# Fitting a nanobody to the helix-and-strand face of RelE

This site on RelE, the mRNA-degrading toxin of the bacterial RelBE toxin-antitoxin system, posed a problem of mixed chemistry. Hydrophobic side chains on its helices lay among charged and amide groups, next to a strand with backbone available for hydrogen bonding. A binder had to cover the greasy parts without leaving polar groups buried and unpaired.

Target sequence: MSFEIIAIDEFQKELKKLLKKYPSLKEEIFQLGNSLMENPKQGKPIGKDCYKIRLQIKSKGKGKSSGGRIITHVFFSGQTVFLLTIYDKSEKENISEVRINELLKKLKI

Starting nanobody (VHH): QLQLVESGGGLVQAGGSMRLSCAASGSISNGMVGWHRQAPGKQRELVAAIVGDKTLYDDSVKGRFTISRDNTKNTVYLQMNSLKVEDTAVYYCARGTGSASAEVYWGQGTQVTVSS

Predicted complex (target, then binder):
């Protein structure tokens, strides 16, 4: 049973910022979204049906890159995975519980 | 399995416009769809994608290309404006399989040739 993938405005905003540094990230997001449709519970559970997913982020023409992080929320009853936010690990170690709660309030369920 | 058929390609002069269509044999409302292109001698690259109700674009086409989806017709569009010779490529529609392998359904491609 496939899940719907929905990116919220915060995710889109942060993704646009990262794409300027890591153009190949758009392909990584496309592939991750495909995977999430069948495997919605990917990454480390961080409470409230939210998960933290690690991404490899490759710079142009380089094999080594920064680590990316995507925060998801799985709405099981609606068969939906929300992409809440994305960030570069080198710029932010963790996302606060307060921020996660703010993002969850933005979901239109 | 889901089949994707691209159409709308052809020859166009630089500065012109063209709309590509991708007819899907099944629903495309629940996930990721996108357009990739492959120029001669280059690797295939993502040009535009729909992620839920949001879009993302390669910087080289932002402001000129618009991706859209009509879920009632199971069709994805790429409106291409202000075309440049550098946009010459085979354009492929792509959709995730929804499988654990993260495989992608690809169309056969449609040629876009931009002449100066």
């Amino acid at each position: 049973m496939s899940f719907e993938i929905i990116a919220i405005d915060e995710f889109q905003k942060e993704l646009k910022k990262l794409l300027k540094k890591y153009p190949s990230l758009k392909e990584e997001i496309f592939q991750l979204g495909n995977s999430l449709m069948e495997n919605p519970k990917q990454g480390k559970p961080i409470g409230k049906d939210c998960y933290k997913i690690r991404l490899q982020i490759k710079s142009k023409g380089k094999g080594k890159s920064s680590g990316g992080r995507i925060i998801t929320h799985v709405f099981f009853s609606g068969q939906t995975v929300f992409l809440l936010t994305i960030y570069d690990k080198s710029e932010k170690e963790n996302i606060s519980e307060v921020r996660i709660n703010e993002l969850l309030k933005k979901l239109k369920i | 399995q889901l089949q994707l058929v691209e159409s709308g390609g052809g020859l166009v002069q630089a500065g012109g416009s063209m709309r590509l269509s991708c007819a899907a044999s099944g629903s495309i409302s629940n996930g990721m769809v996108g357009w990739h292109r492959q120029a001669p001698g280059k690797q295939r690259e993502l040009v535009a994608a729909i992620v839920g109700d949001k879009t993302l674009y390669d910087d080289s086409v932002k402001g000129r290309f618009t991706i859209s989806r009509d879920n009632t017709k199971n069709t994805v569009y790429l409106q291409m404006n202000s075309l440049k010779v550098e946009d010459t490529a085979v354009y492929y529609c792509a959709r995730g399989t929804g499988s654990a392998s993260a495989e992608v359904y690809w169309g056969q491609g449609t040629q876009v040739t931009v002449s100066s």

All structures and binding effects here came from calculation rather than experiment. Numbering runs sequentially along each chain and follows no antibody scheme.

At the start, the binder's Met32, His36, Ala49, Ala94 and Val104 surrounded target Phe30. CDR2 met the target strand at Ile5 and Ala7, binder Asp58 formed a salt bridge with target Lys26, and the CDR3 backbone hydrogen-bonded to target Asn34. Each candidate was made from, and compared with, the best design so far, called the template.

## M32P

M32P, in CDR1, was predicted to be beneficial. Methionine had lain against target Ile29, Phe30 and Gly33, whereas proline covered Phe30, Gly33 and Asn34. Binder Val51 also reached target Phe30, and binder Asp53 met the target strand at Ile5 and Ile6. In exchange, the binder's His36, Lys54 and Thr55 each gave up a contact.

Proline restricts its own backbone and offers a compact nonpolar ring, which may have suited the flat patch of helix at target Gly33. This candidate became the template.

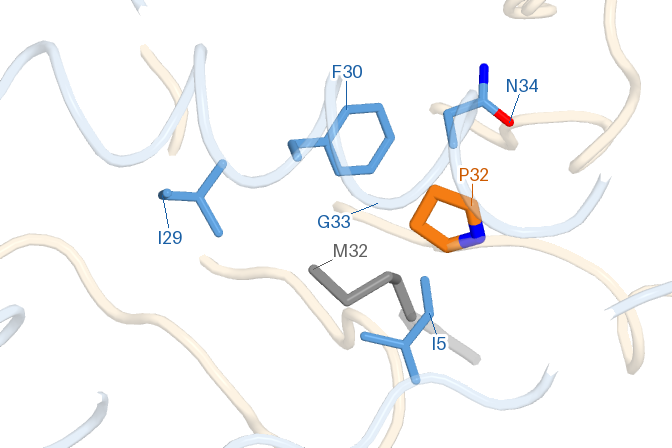
M32P beside target Ile29, Phe30, Gly33 and Asn34, with the old side chain gray, the new one orange and target residues blue. Each close-up shows one of several predicted models, with close polar atoms joined by dashes; the text counts only contacts that most of the models share.

## A100Y+A102N

The CDR3 pair A100Y+A102N was predicted to be deleterious. Binder Ala100 had only grazed target Glu38, while Ala102 had rested on target Ser35 and made a backbone hydrogen bond to Asn34. The candidate could not be placed reliably. Larger side chains may have crowded the loop against the helix, but neither edit could be blamed individually.

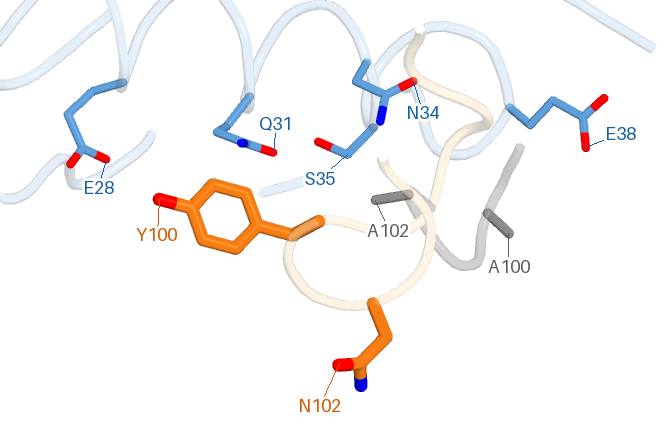
A100Y+A102N laid onto the template's pose, near target Asn34, Ser35 and Glu38.

## G31F+L56I

For G31F+L56I, the prediction was strongly advantageous. In CDR1, Gly31 had scarcely reached target Met37, and phenylalanine now packed against it. In CDR2, Leu56 had touched target Ile29, whereas isoleucine spanned Leu15, Lys26 and Ile29. Nearby, binder Lys54 gained contacts with target Ala7 and a salt bridge to Asp9, while binder Asp53 let go of the strand.

Both edits plausibly buried more nonpolar surface, although their shares of the gain could not be separated. Both were carried forward.

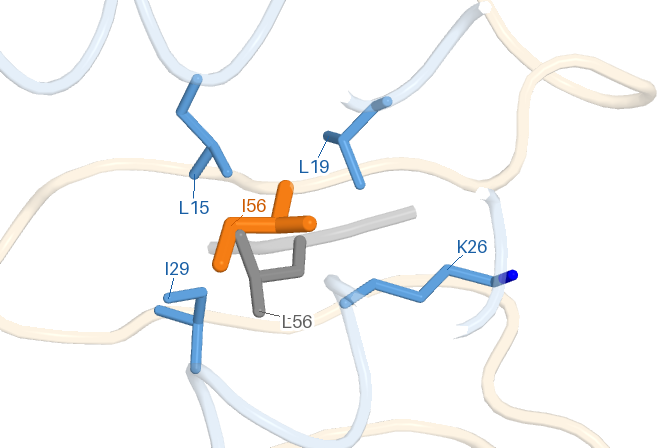
L56I among target Leu15, Leu19, Lys26 and Ile29.

## G34N

G34N was predicted to be severely damaging. Binder Gly34, in CDR1, had made marginal contact with target Phe30, and with asparagine there no dependable pose emerged. The absence of a side chain probably left room for the aromatic ring, where an amide would add both bulk and polarity.

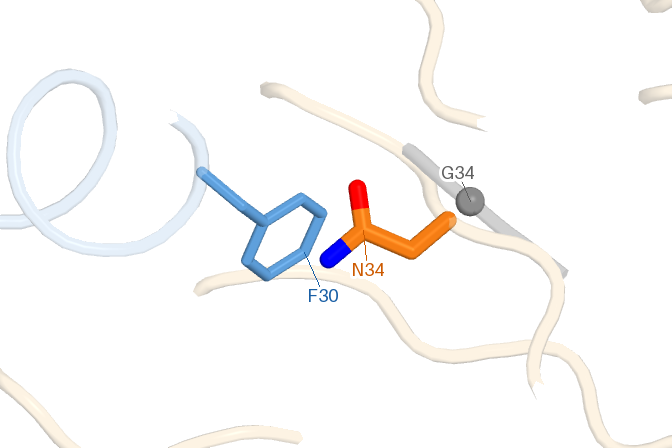
G34N overlaid on the template's pose, beside target Phe30.

## I56G

The truncation I56G was strongly deleterious in the prediction. It removed the side chain that had bridged target Leu15, Lys26 and Ile29, and left the binder without a convincing placement. This suggested that filling the space between those residues with hydrocarbon was a major support of the interface.

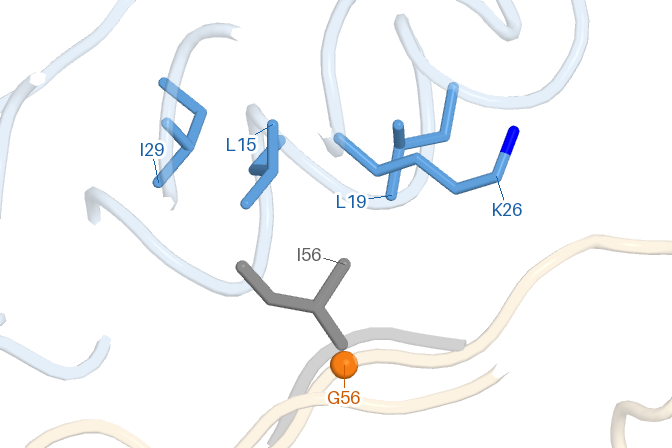
I56G on the template's pose, with target Leu15, Leu19, Lys26 and Ile29.

## G98I

In CDR3, G98I was predicted to be highly damaging. The backbone of Gly98 had hydrogen-bonded to target Asn34, and the isoleucine candidate gave no trustworthy complex. Glycine can adopt backbone angles that are costly for a β-branched residue, so either loop shape or crowding could have been responsible.

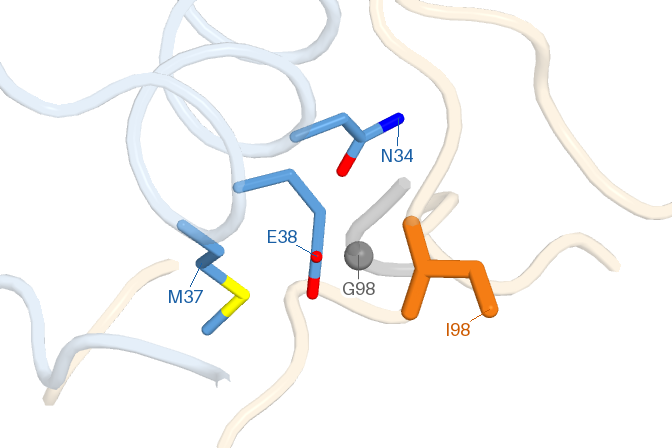
G98I near target Asn34, Met37 and Glu38.

## G96A

G96A, also in CDR3, was predicted to be strongly deleterious. Glycine had only brushed target Phe30 and Asn34. Alanine packed against Asn34, and binder His36 gained contact with target Phe30, but binder Pro32 left target Asn34 and binder Ala100 lost its backbone hydrogen bond to target Glu38. One methyl group seemed enough to disturb how the neighbouring loops sat.

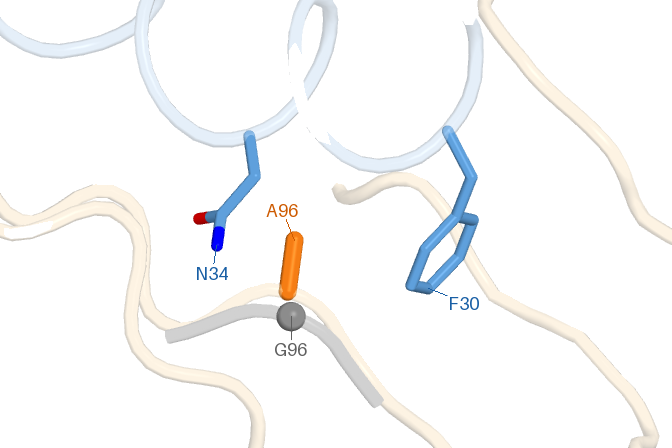
G96A beside target Phe30 and Asn34.

## A102G

The prediction for A102G was neutral. Alanine had packed against target Asn34 and Ser35, with backbone hydrogen bonds to Gln31 and Asn34, and glycine kept only the bond to Asn34. The lost contacts apparently contributed little, and the template stayed as it was.

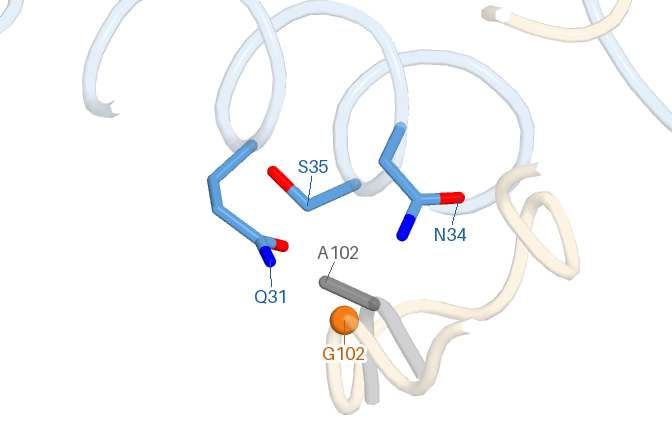
A102G with target Gln31, Asn34 and Ser35.

## G98V

G98V was predicted to be severely deleterious. Where the glycine backbone had bonded to target Asn34, valine left the pose uncertain. Being smaller than isoleucine did not rescue it, which strengthened the case for glycine, although both replacements were β-branched.

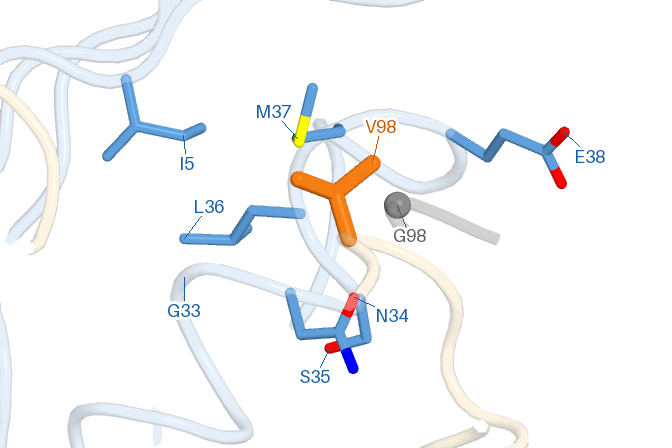
G98V laid onto the template's pose, near target Asn34, Met37 and Glu38.

## P32Q

A strongly damaging effect was predicted for P32Q. Proline had covered target Phe30, Gly33 and Asn34, but glutamine found no consistent partner and the binder shifted on the target. A flexible polar side chain was probably a poor match for a patch that had accommodated nonpolar methionine and proline.

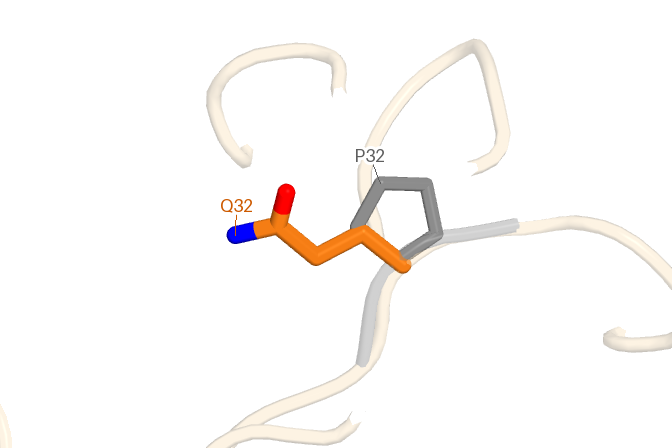
P32Q, with the previous binder laid onto the candidate's pose.

## F31L+G52Q

Together, F31L+G52Q were predicted to be highly deleterious. Binder Phe31 had rested on target Met37, and Gly52 in CDR2 had paired backbone to backbone with target Ala7. No reliable pose remained. Glutamine may have obstructed the approach to the strand, or leucine may have covered Met37 less well; the pair did not distinguish these explanations.

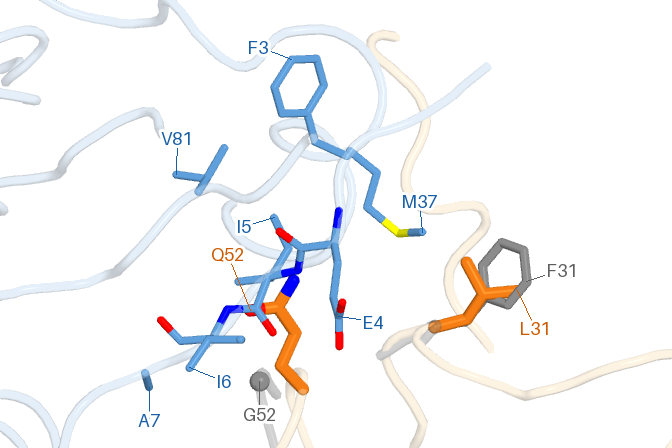
F31L+G52Q on the template's pose, with target Ile5, Ile6, Ala7 and Met37.

## K54M

K54M, in CDR2, was predicted to be advantageous. Lysine had lain along target Ala7, Asp9 and Gln12, with a salt bridge to Asp9 and a hydrogen bond to the Ala7 backbone. Methionine gave up both polar links, stayed against Ala7 and Gln12, and reached target Phe11 and Leu83. Binder Asp53 now bonded to the backbone of target Ala7 and touched Ile6, while binder Thr55 lost its bond to target Gln12.

A surface salt bridge often gains little over hydration, so burying a flexible nonpolar chain was plausibly the better trade. Met54 joined the template.

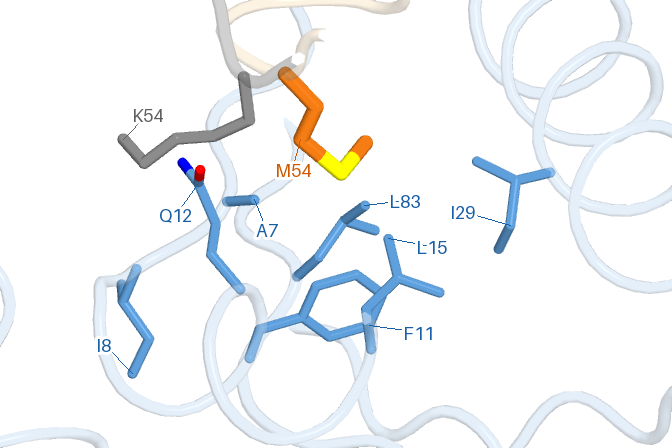
K54M among target Ala7, Phe11, Gln12 and Leu83.

## G96T

G96T was predicted to be damaging. Unlike glycine, threonine packed against target Phe30 and Asn34 and hydrogen-bonded to the latter, and binder His36 and Ser99 gained hydrogen bonds too. However, the binder's Leu46, Met54 and Glu103 lost contacts with target Glu27, Leu83 and Asn34, respectively. The new interactions apparently did not repay that rearrangement.

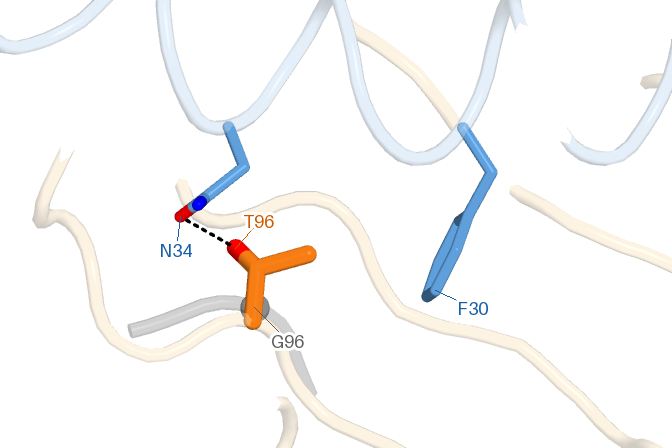
G96T beside target Phe30 and Asn34.

## V33M

V33M, in CDR1, was predicted to be tolerated, with no clear gain. Methionine, like valine, only skimmed target Phe30, so its extra length seemed to go unused. The template kept valine.

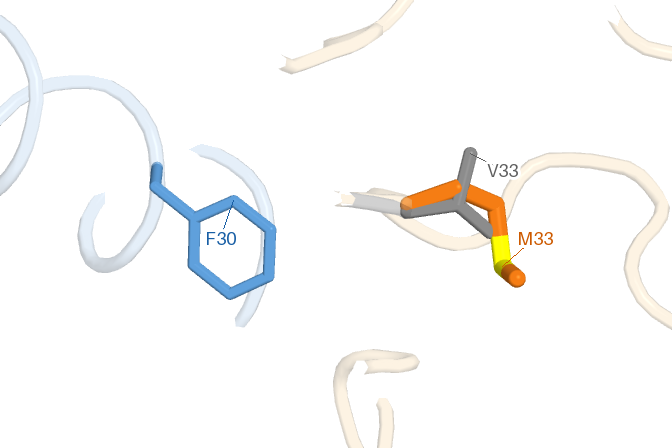
V33M near target Phe30.

## V33S

With V33S, the predicted effect was neutral. Serine also stayed at the fringe of target Phe30 and was not adopted. Indifference to both size and polarity suggested that this side chain did little at the interface.

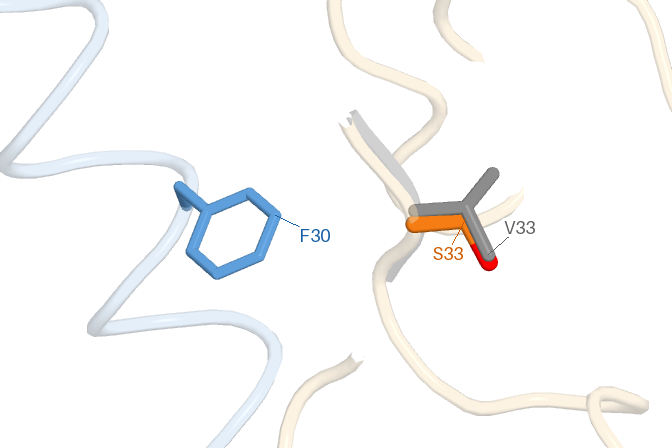
V33S near target Phe30.

## N30Y

The CDR1 edit N30Y was predicted to be neutral. Binder Asn30 had hardly reached target Glu4 and Met37, whereas tyrosine lay against Glu4. This peripheral contact with a charged residue presumably buried little useful surface, and the edit was not kept.

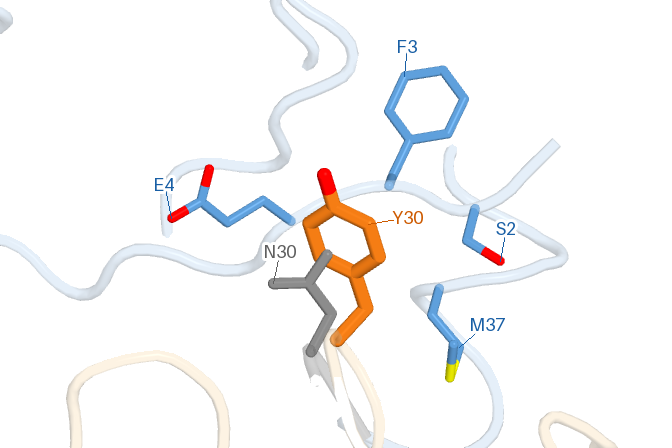
N30Y with target Ser2, Phe3, Glu4 and Met37.

## G96L

The prediction for G96L was deleterious. Leucine replaced glycine's slight contacts with packing against target Phe30, Gln31 and Asn34, and binder His36 and Leu46 also met target Phe30. As with threonine, though, Leu46 left target Glu27 and binder Glu103 lost its bond to target Asn34.

Every replacement of Gly96 touched target Asn34 while another binder residue lost contact with it. The penalty did not follow size, since alanine, on an earlier template, had suffered most.

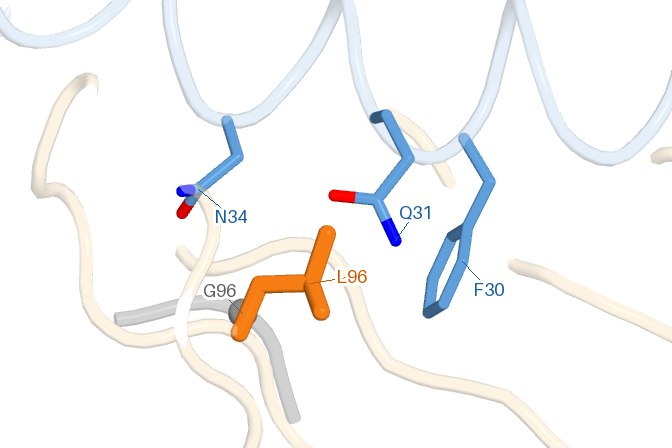
G96L beside target Phe30, Gln31 and Asn34.

## N30G+F31Y

N30G+F31Y was predicted to be tolerated, leaving the template unchanged. Binder Gly30 lost asparagine's faint contact with target Glu4, while binder Tyr31 lay on target Met37 as phenylalanine had. Keeping an aromatic ring against the methionine appeared sufficient.

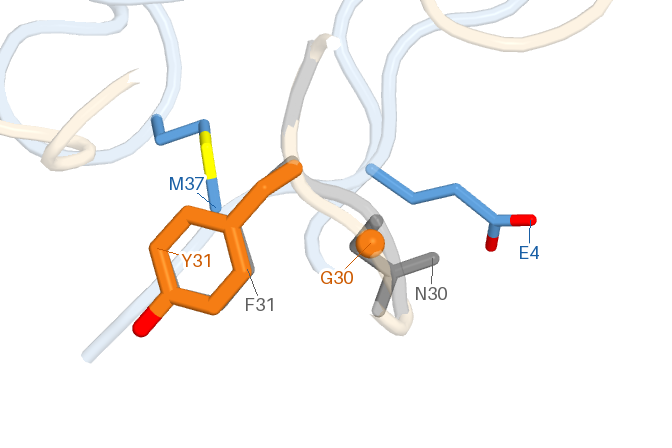
N30G+F31Y near target Glu4 and Met37.

## D53V+M54L

In CDR2, D53V+M54L was predicted to be damaging. Valine lost aspartate's packing on target Ile6 and its hydrogen bond to the Ala7 backbone. Leucine kept target Ala7 and Gln12 but touched Leu15 in place of Phe11 and Leu83. Either loss could have accounted for the result, which a new contact between binder Ala102 and target Asn34 did not offset.

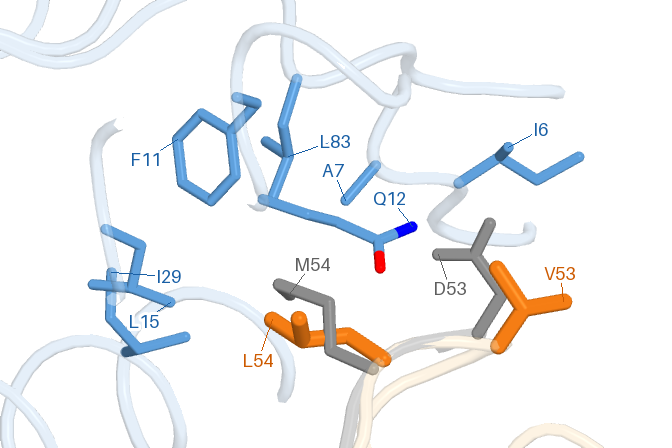
D53V+M54L among target Ile6, Ala7, Phe11, Gln12, Leu15 and Leu83.

## M32P+G31F+L56I+K54M

The best design overall carried M32P+G31F+L56I+K54M. The combination was predicted to be strongly advantageous over the start, and its interface was modelled with confidence.

Final sequence: QLQLVESGGGLVQAGGSMRLSCAASGSISNFPVGWHRQAPGKQRELVAAIVGDMTIYDDSVKGRFTISRDNTKNTVYLQMNSLKVEDTAVYYCARGTGSASAEVYWGQGTQVTVSS

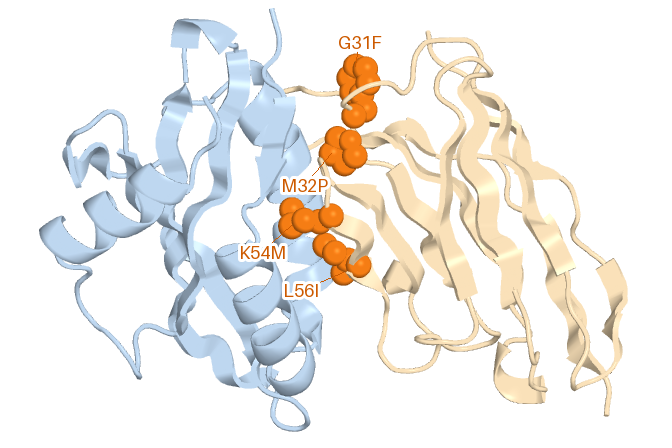
The final complex, with RelE pale blue, the nanobody pale orange and side chains that differ from the start as orange spheres.

For this face of RelE, the predictions favored nonpolar side chains shaped to each patch. In CDR1, these were an aromatic ring at binder position 31 against target Met37, and proline at 32 over target Phe30, Gly33 and Asn34. In CDR2, they were methionine at 54 reaching target Phe11 and Leu83, and isoleucine at 56 among target Leu15, Leu19, Lys26 and Ile29.

Polar links framed this packing, from binder Asp53 to the backbone of target Ala7, from binder Asp58 to target Lys26, and from the CDR3 backbone to target Asn34 and Glu38. Binder positions 30 and 33 accepted varied side chains, and 102 accepted glycine.

The predictions disfavored glutamine at binder position 32, removal of the side chain at 56, and every replacement tried for the binder's Gly34, Gly96 and Gly98. Where those glycines approached target Phe30 and Asn34, they favored leaving the space open, even when a side chain could add contacts.